Scientist: The target is 8-oxo-dGTP diphosphatase from Paenibacillaceae.

Target sequence: MNRFSLHCAVNLILLQGKKVLLLQRKQTGFSDGLFGVAGGHVEGKEPAKSALIREVQEEINIQLAPKQLDLVVSVHRKLEHSEYIDLFFTSDSWSGDLRNNEPHKHNCYAWYPINDLPRETMPLVQDAIQSYLKGINYFEMGWDF

Starting minibinder sequence: MNDENVSEEDKKWLRENPDALYADYAESLLEAEDTASEYRRYGYEVRVFKWPPGKEGYNVWVK

Computed backbone of the complex, before any changes:
Amino acid sequence: MNRFSLHCAVNLILLQGKKVLLLQRKQTGFSDGLFGVAGGHVEGKEPAKSALIREVQEEINIQLAPKQLDLVVSVHRKLEHSEYIDLFFTSDSWSGDLRNNEPHKHNCYAWYPINDLPRETMPLVQDAIQSYLKGINYFEMGWDF
Amino acid sequence: MNDENVSEEDKKWLRENPDALYADYAESLLEAEDTASEYRRYGYEVRVFKWPPGKEGYNVWVK
């Protein structure tokens, strides 16, 4: 009865016009971190959209309804010791006042042109946004093909 | 605030490597190794540091 299991992460591509919201990771005042998107792990006993809504409220103080989230890219990532399914949802509408609710985890958030992301953007996020722009809704990463 | 999760070894290395970027934290060494190997495949040099004594976690830095 020992079936393979893997991790699920949920990610928000939040859109305002032709821009996407990125968050810069923070660990010290010494160095800037990579840019990513709001999101996190599905922790079990919750739907994927509910996990994203929870993480987004915690991180950037906005409220999303499930109907405002469209799944646009899924990624099957192979890591050395684990595997992930990474789900990327888009939204262009929300309620609440956008702010950095986790200043201990992120330096800032800012809107970047979706077709001109910072060079310091996490590779997974870069690749997922590129796939979204090309209308490619699934790809694999970390598999040696 | 996350300074509590940065060891003196991290800080020393970061002073010597000002182009380093924070990639992620990990709860276990296996997770940290996963992140490290992933970023090495993208061509990054990667350093993993354990959080200070009495704390559980790892920092992953890339350059």

Colleague: Every structure and outcome here reflects a computed view of the interface, not a laboratory measurement.

Scientist: The first step changes the binder with M1→Q, D3→G and E38→M. What happens?

Colleague: Together they are predicted to be harmless, and the start remains the running best. Binder E38, in the second helix, gives up a salt bridge with target R77, while methionine lies against target R77, L79 and M141. That wider packing may offset the lost charge pairing, though the other two changes, which only graze the target, prevent a clean reading.

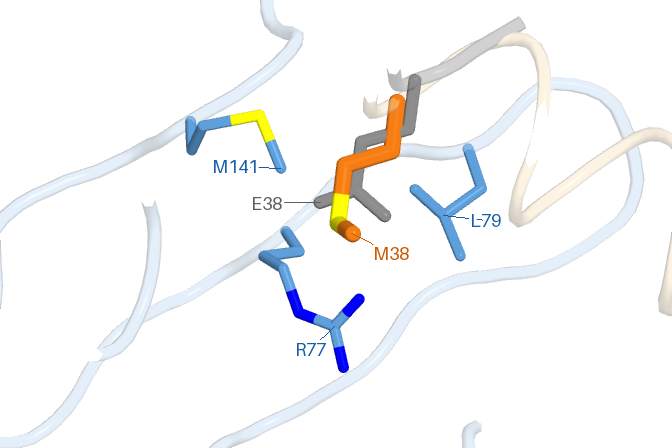
E38→M beside target R77, L79 and M141, with the old side chain gray, the new one orange and target residues blue. In every panel, a dashed line is a polar contact in that particular model; some don't hold up in repeat predictions, and the text doesn't count them.

Scientist: What about Y44→M?

Colleague: This is also predicted to be harmless, with no gain to carry forward. The binder's loop tyrosine only brushes target P123. Methionine rests against it more fully, but that makes no evident difference.

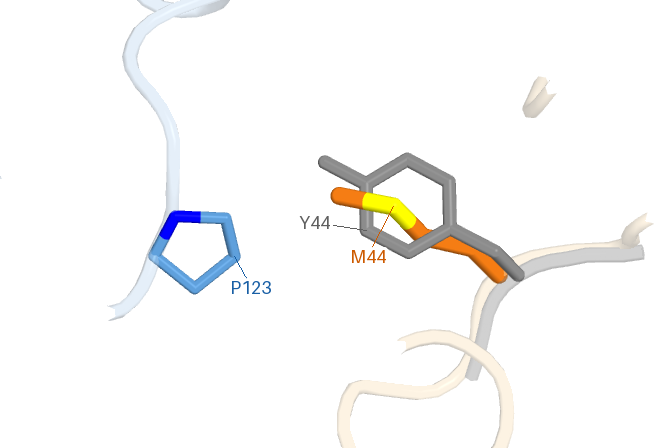
Y44→M next to target P123.

Scientist: And N2→A, R15→L and Y22→H together?

Colleague: That set is predicted to be harmful. Binder L15 settles against target F30, and position 2 still has no lasting contact. In the first strand, histidine keeps Y22's backbone hydrogen bonds to target D32 and L34 but loses its contact with target K26, and neighbouring binder A23 loses a hydrogen bond to target R25. A poorer fit along this strand could be the cause, but no change is isolated.

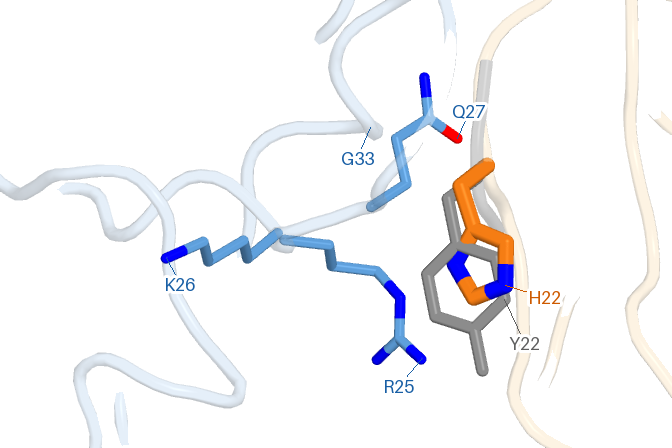
Y22→H with target R25, K26, Q27 and G33.

Scientist: How do L21→R, D34→V and E38→V fare?

Colleague: They are predicted to be very harmful, leaving no reliable placement for the binder. Before, binder L21 lay against target G33, L34 and E120, D34 hydrogen-bonded to the target's E80 to S82 loop, and E38 paired with target R77. Valine side chains can make none of those polar bonds and suit helices poorly, while arginine brings charge to a packed position. Any of these could contribute.

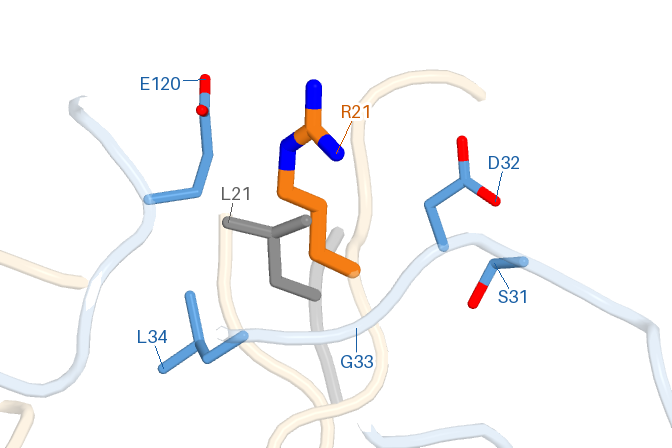
L21→R with target S31, D32, G33, L34 and E120.

Scientist: What does E38→Q do alone?

Colleague: The prediction is that it is harmful. Glutamine still touches target L79, but the salt bridge with target R77 becomes a hydrogen bond, and binder R41 loses its bond to the backbone of target K78. Charge seems to matter here, and glutamine may lack the hydrophobic packing with which methionine could compensate.

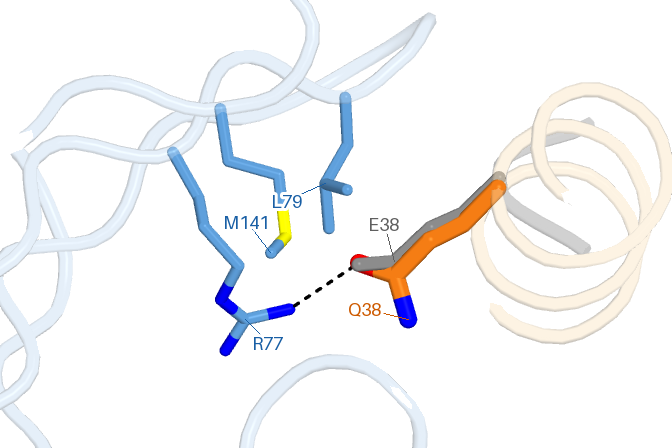
E38→Q near target R77, L79 and M141.

Scientist: Suppose the step is V6→A, A20→K and N59→E.

Colleague: The combination is predicted to be harmful. Shortening binder V6 removes its packing against target Q27 and T28, and K20 only skims the target. In the binder's third strand, E59 keeps asparagine's hydrogen bond and packing with target Q27. The lost valine contacts are a plausible cause, but the three effects cannot be separated.

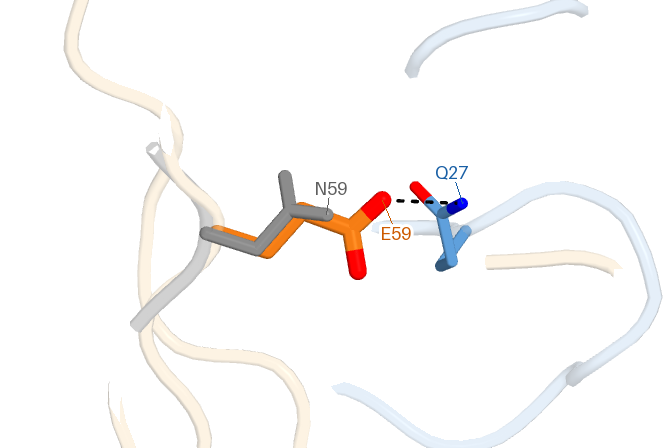
N59→E beside target Q27.

Scientist: What comes of Y22→L?

Colleague: It is predicted to be harmless, so the running best stays. Leucine keeps the backbone bonds to target D32 and L34 and still leans on target Q27, though no longer on K26. Binder Y25 gains a hydrogen bond to the backbone of target K26. The strand pairing apparently does not require an aromatic ring here.

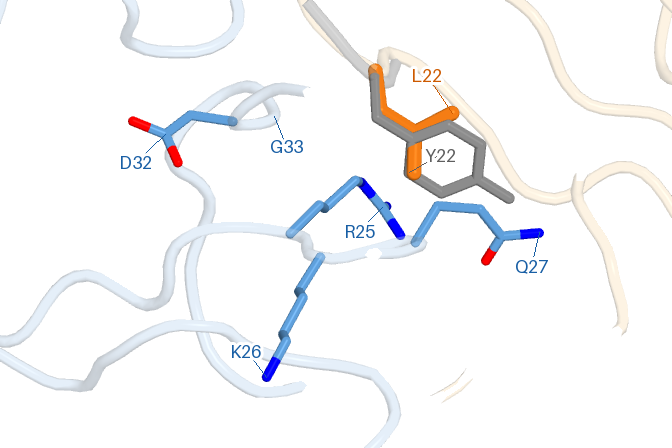
Y22→L among target R25, K26, Q27, D32 and G33.

Scientist: And L30→M, R41→F and Y42→T, all in the second helix?

Colleague: These are predicted to be harmful as a group. Binder M30 still meets target H81. F41 retains contact with target G142 but cannot make arginine's hydrogen bond to the backbone of target K78. T42 reaches target P123 but not M141, whereas tyrosine spans both. That reduced coverage may be the cost, although it is not tested alone.

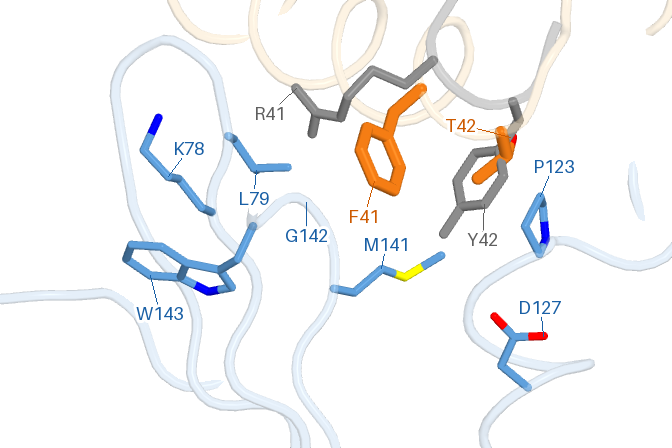
R41→F and Y42→T with target K78, L79, P123, D127, M141, G142 and W143.

Scientist: How does E38→I turn out?

Colleague: This single change is predicted to be severely harmful, and the binder no longer takes a dependable position. Isoleucine cannot form the salt bridge with target R77, but neither can the tolerated methionine. Shape is the likelier explanation: like valine, isoleucine branches close to the backbone, which may strain the helix or fit badly beside target R77 and L79.

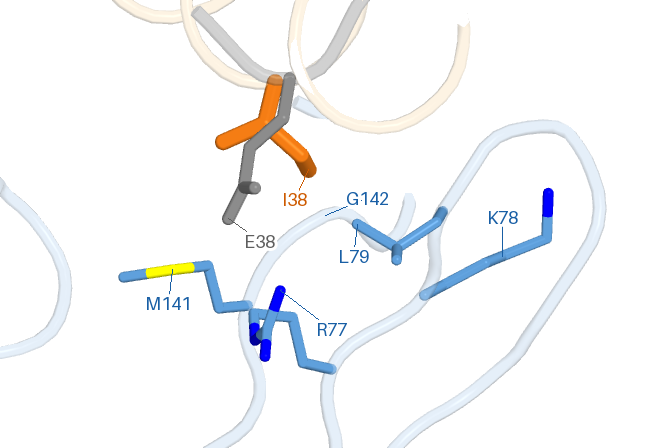
E38→I with target R77, K78, L79, M141 and G142.

Scientist: What about A20→L?

Colleague: Leucine there is predicted to be harmful. The binder's loop alanine grazes target S31 and D32, and leucine grazes only D32. Elsewhere, binder V6 loses contact with target Q27, and binder R41 its bond to target K78. The extra bulk finds no new partner and may disturb the loop leading into the first strand.

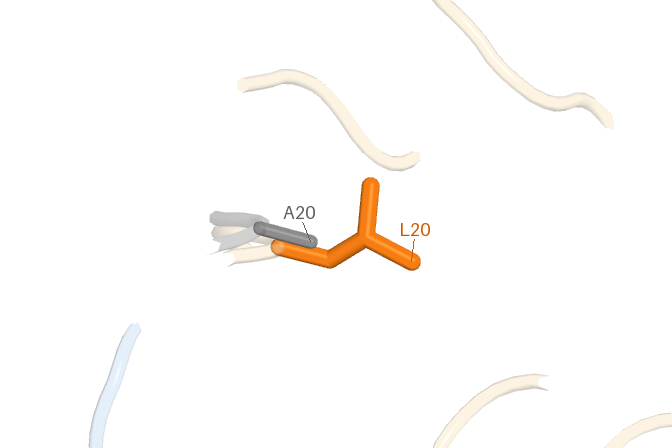
A20→L, with no target residue close enough to be drawn.

Scientist: Take N2→I, E33→L and Y42→K.

Colleague: They are predicted to be strongly harmful, with no trustworthy bound arrangement. Binder N2 had no stable contact, but E33 hydrogen-bonded to target H81, and Y42 covered target P123 and M141. Leucine cannot supply that bond, and lysine puts a charge by a nonpolar patch. Either could unseat the helix.

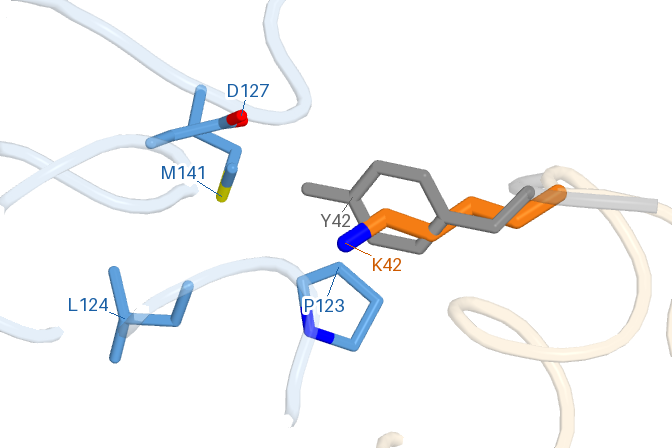
Y42→K laid onto the earlier design's pose, with target P123, L124, D127 and M141.

Scientist: What does L14→Q do?

Colleague: It is predicted to be helpful, and this design becomes the running best. In the binder's first helix, leucine rested against target F30, whereas glutamine hydrogen-bonds to that residue's backbone. An exposed loop offers polar backbone groups even beside a greasy side chain, and satisfying one probably explains the gain.

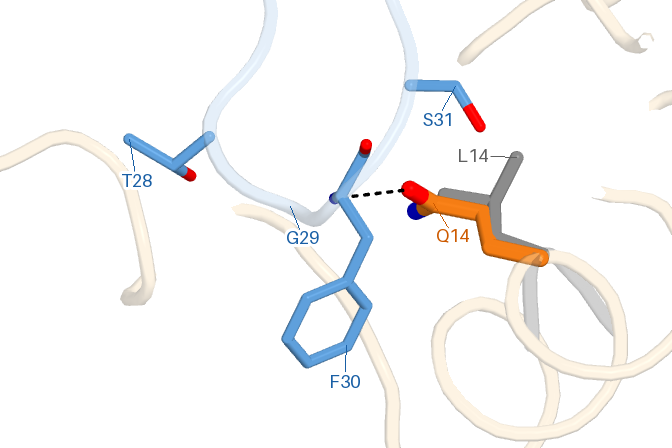
L14→Q beside target T28, G29, F30 and S31.

Scientist: With Q14 in place, how does A20→L fare?

Colleague: Again it is predicted to be harmful. Faint contact with target S31 and D32 shrinks to D32 alone. The contacts explain little, but the same outcome in two backgrounds suggests that this binder position prefers a small residue.

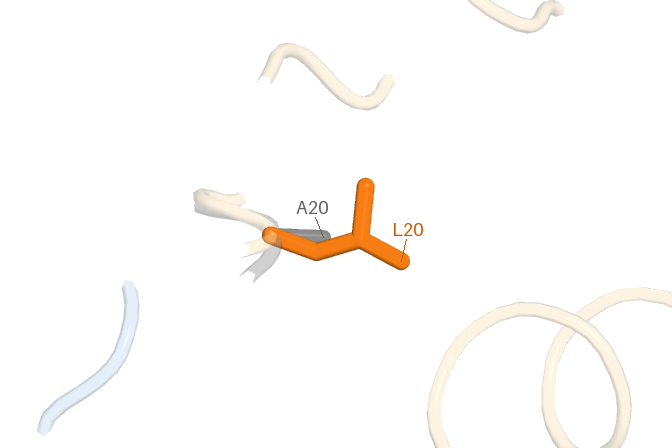
A20→L, with no target residue near enough to show.

Scientist: And Y44→E?

Colleague: That change is predicted to be harmful. Tyrosine's light touch on target L34 and P123 disappears, and binder W61 loses contact with target S31. Since methionine was tolerated, this nonpolar patch probably suits a hydrophobic neighbour better than a charged one.

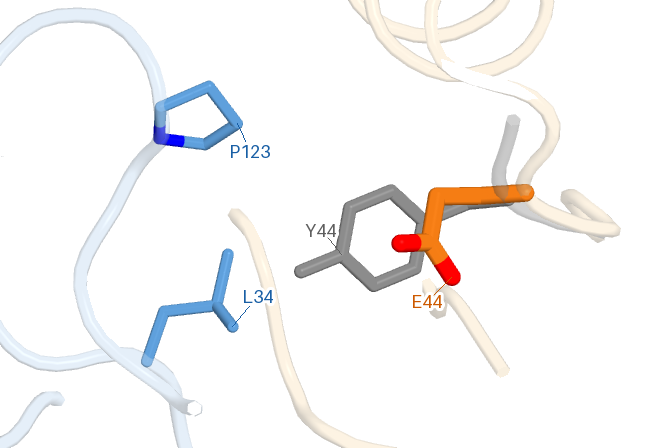
Y44→E near target L34 and P123.

Scientist: What happens with R41→W?

Colleague: Tryptophan is predicted to be helpful and joins Q14 in the running best. Arginine's hydrogen bonds to the backbone of target K78 and G142 go, but the ring lies across target M141 as well as G142. Binder S37 gains packing and a backbone hydrogen bond with target E80, and binder E38 now reaches target M141. The broad ring may seat the whole helix better. The smaller phenylalanine met only G142, though it came with other changes.

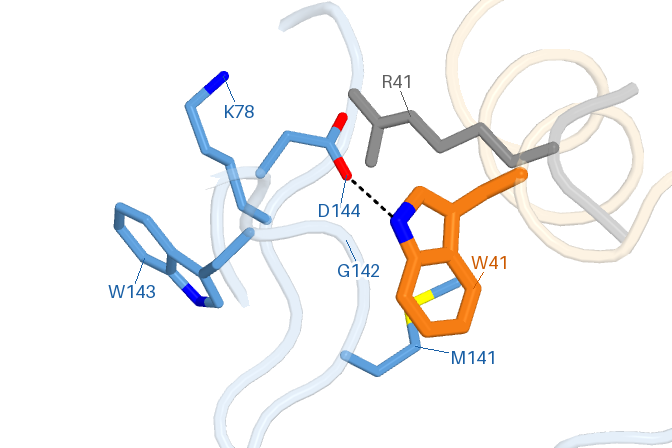
R41→W with target K78, M141, G142, W143 and D144.

Scientist: How about L30→N, E38→Q and Y42→F?

Colleague: This step is predicted to be harmful. Binder N30 still touches target H81. Q38 trades the salt bridge with target R77 for a hydrogen bond and loses target M141. F42 keeps its packing but lacks the hydroxyl that, in the running best, bonds to target D127. E38→Q was unfavorable alone, so it probably contributes, while the hydroxyl's worth remains uncertain.

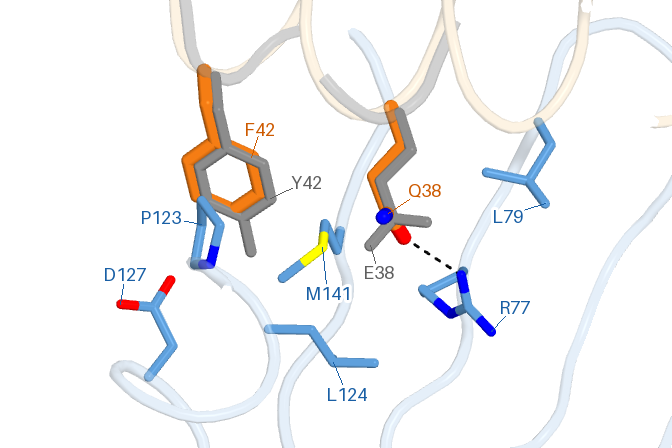
Y42→F and E38→Q with target R77, L79, P123, L124, D127 and M141.

Scientist: What is the effect of Y22→T?

Colleague: Threonine is predicted to be harmful. The backbone bonds to target D32 and L34 survive, but packing against target K26 and Q27 is gone, and binder W61 also parts from Q27. Given that leucine was tolerated, the position seems to need enough side chain to pack, in addition to its backbone pairing.

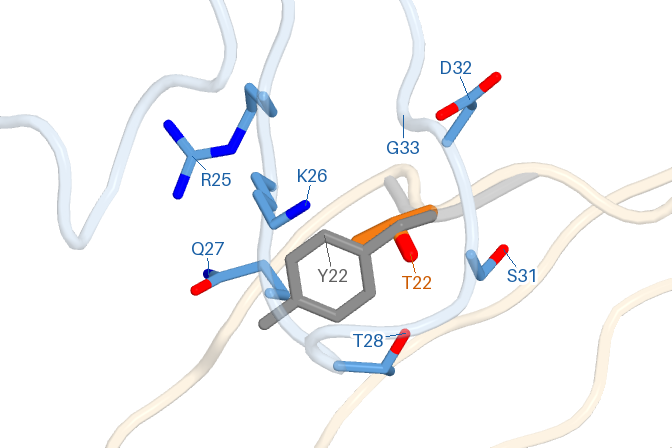
Y22→T among target R25, K26, Q27, T28, S31, D32 and G33.

Scientist: And L30→E, Y44→F and W61→Y?

Colleague: Together they are predicted to be helpful, and all three are kept. Binder E30 and F44 preserve the contacts with target H81 and P123, respectively. In the third strand, Y61 rests on target T28 and S31, where tryptophan met Q27. Binder Q14 adds contact with target G29 and a hydrogen bond to the backbone of target S31, and binder M1 meets target F30, while binder Y22 leaves target K26 and Q27. The fit around this target loop may improve overall, but no single change can take the credit.

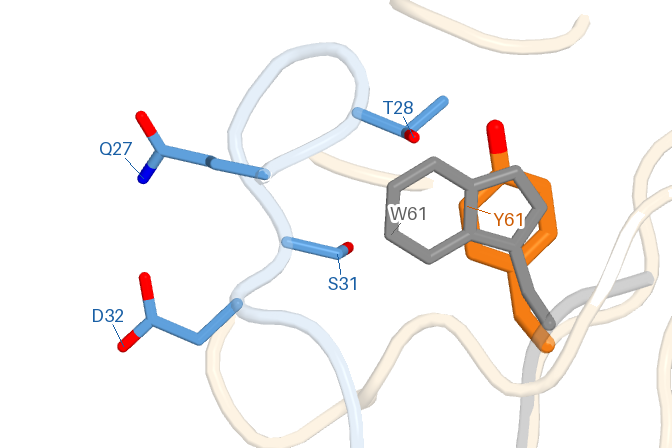
W61→Y beside target Q27, T28, S31 and D32.

Scientist: Which design is best overall?

Colleague: The one carrying L14→Q, L30→E, R41→W, Y44→F and W61→Y. It is predicted to be far better than the start, with a confidently modelled interface.

Final sequence: MNDENVSEEDKKWQRENPDALYADYAESLEEAEDTASEYRWYGFEVRVFKWPPGKEGYNVYVK

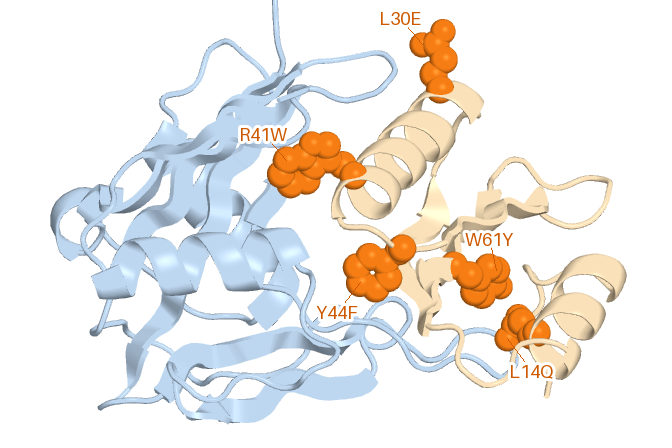
The whole final complex, with the target pale blue, the binder pale orange and side chains that differ from the start as orange spheres.

Scientist: So what does this target want from a binder?

Colleague: The predictions favor a binder that holds two regions. Along target R25 to L34, binder residues 21 to 24 form a strand, with position 22 pairing its backbone with target D32 and L34 and carrying a sizeable side chain such as tyrosine or leucine. Glutamine at binder 14 bonds to the target loop's backbone, and Y61 packs alongside, though it is supported only as part of a group.

In the binder's second helix, they favor keeping E33 and D34 for hydrogen bonds to the target's E80 to S82 loop, and E38 opposite target R77. Large aromatics, W41 and Y42, cover target M141, G142 and P123, with a hydrophobic residue at binder 44 beside them.

They disfavor isoleucine or glutamine at binder 38, leucine at 20, threonine at 22 and glutamate at 44. Arginine at 21, valine at 34 or 38, and threonine or lysine at 42 also look best avoided, although those appear only alongside other changes.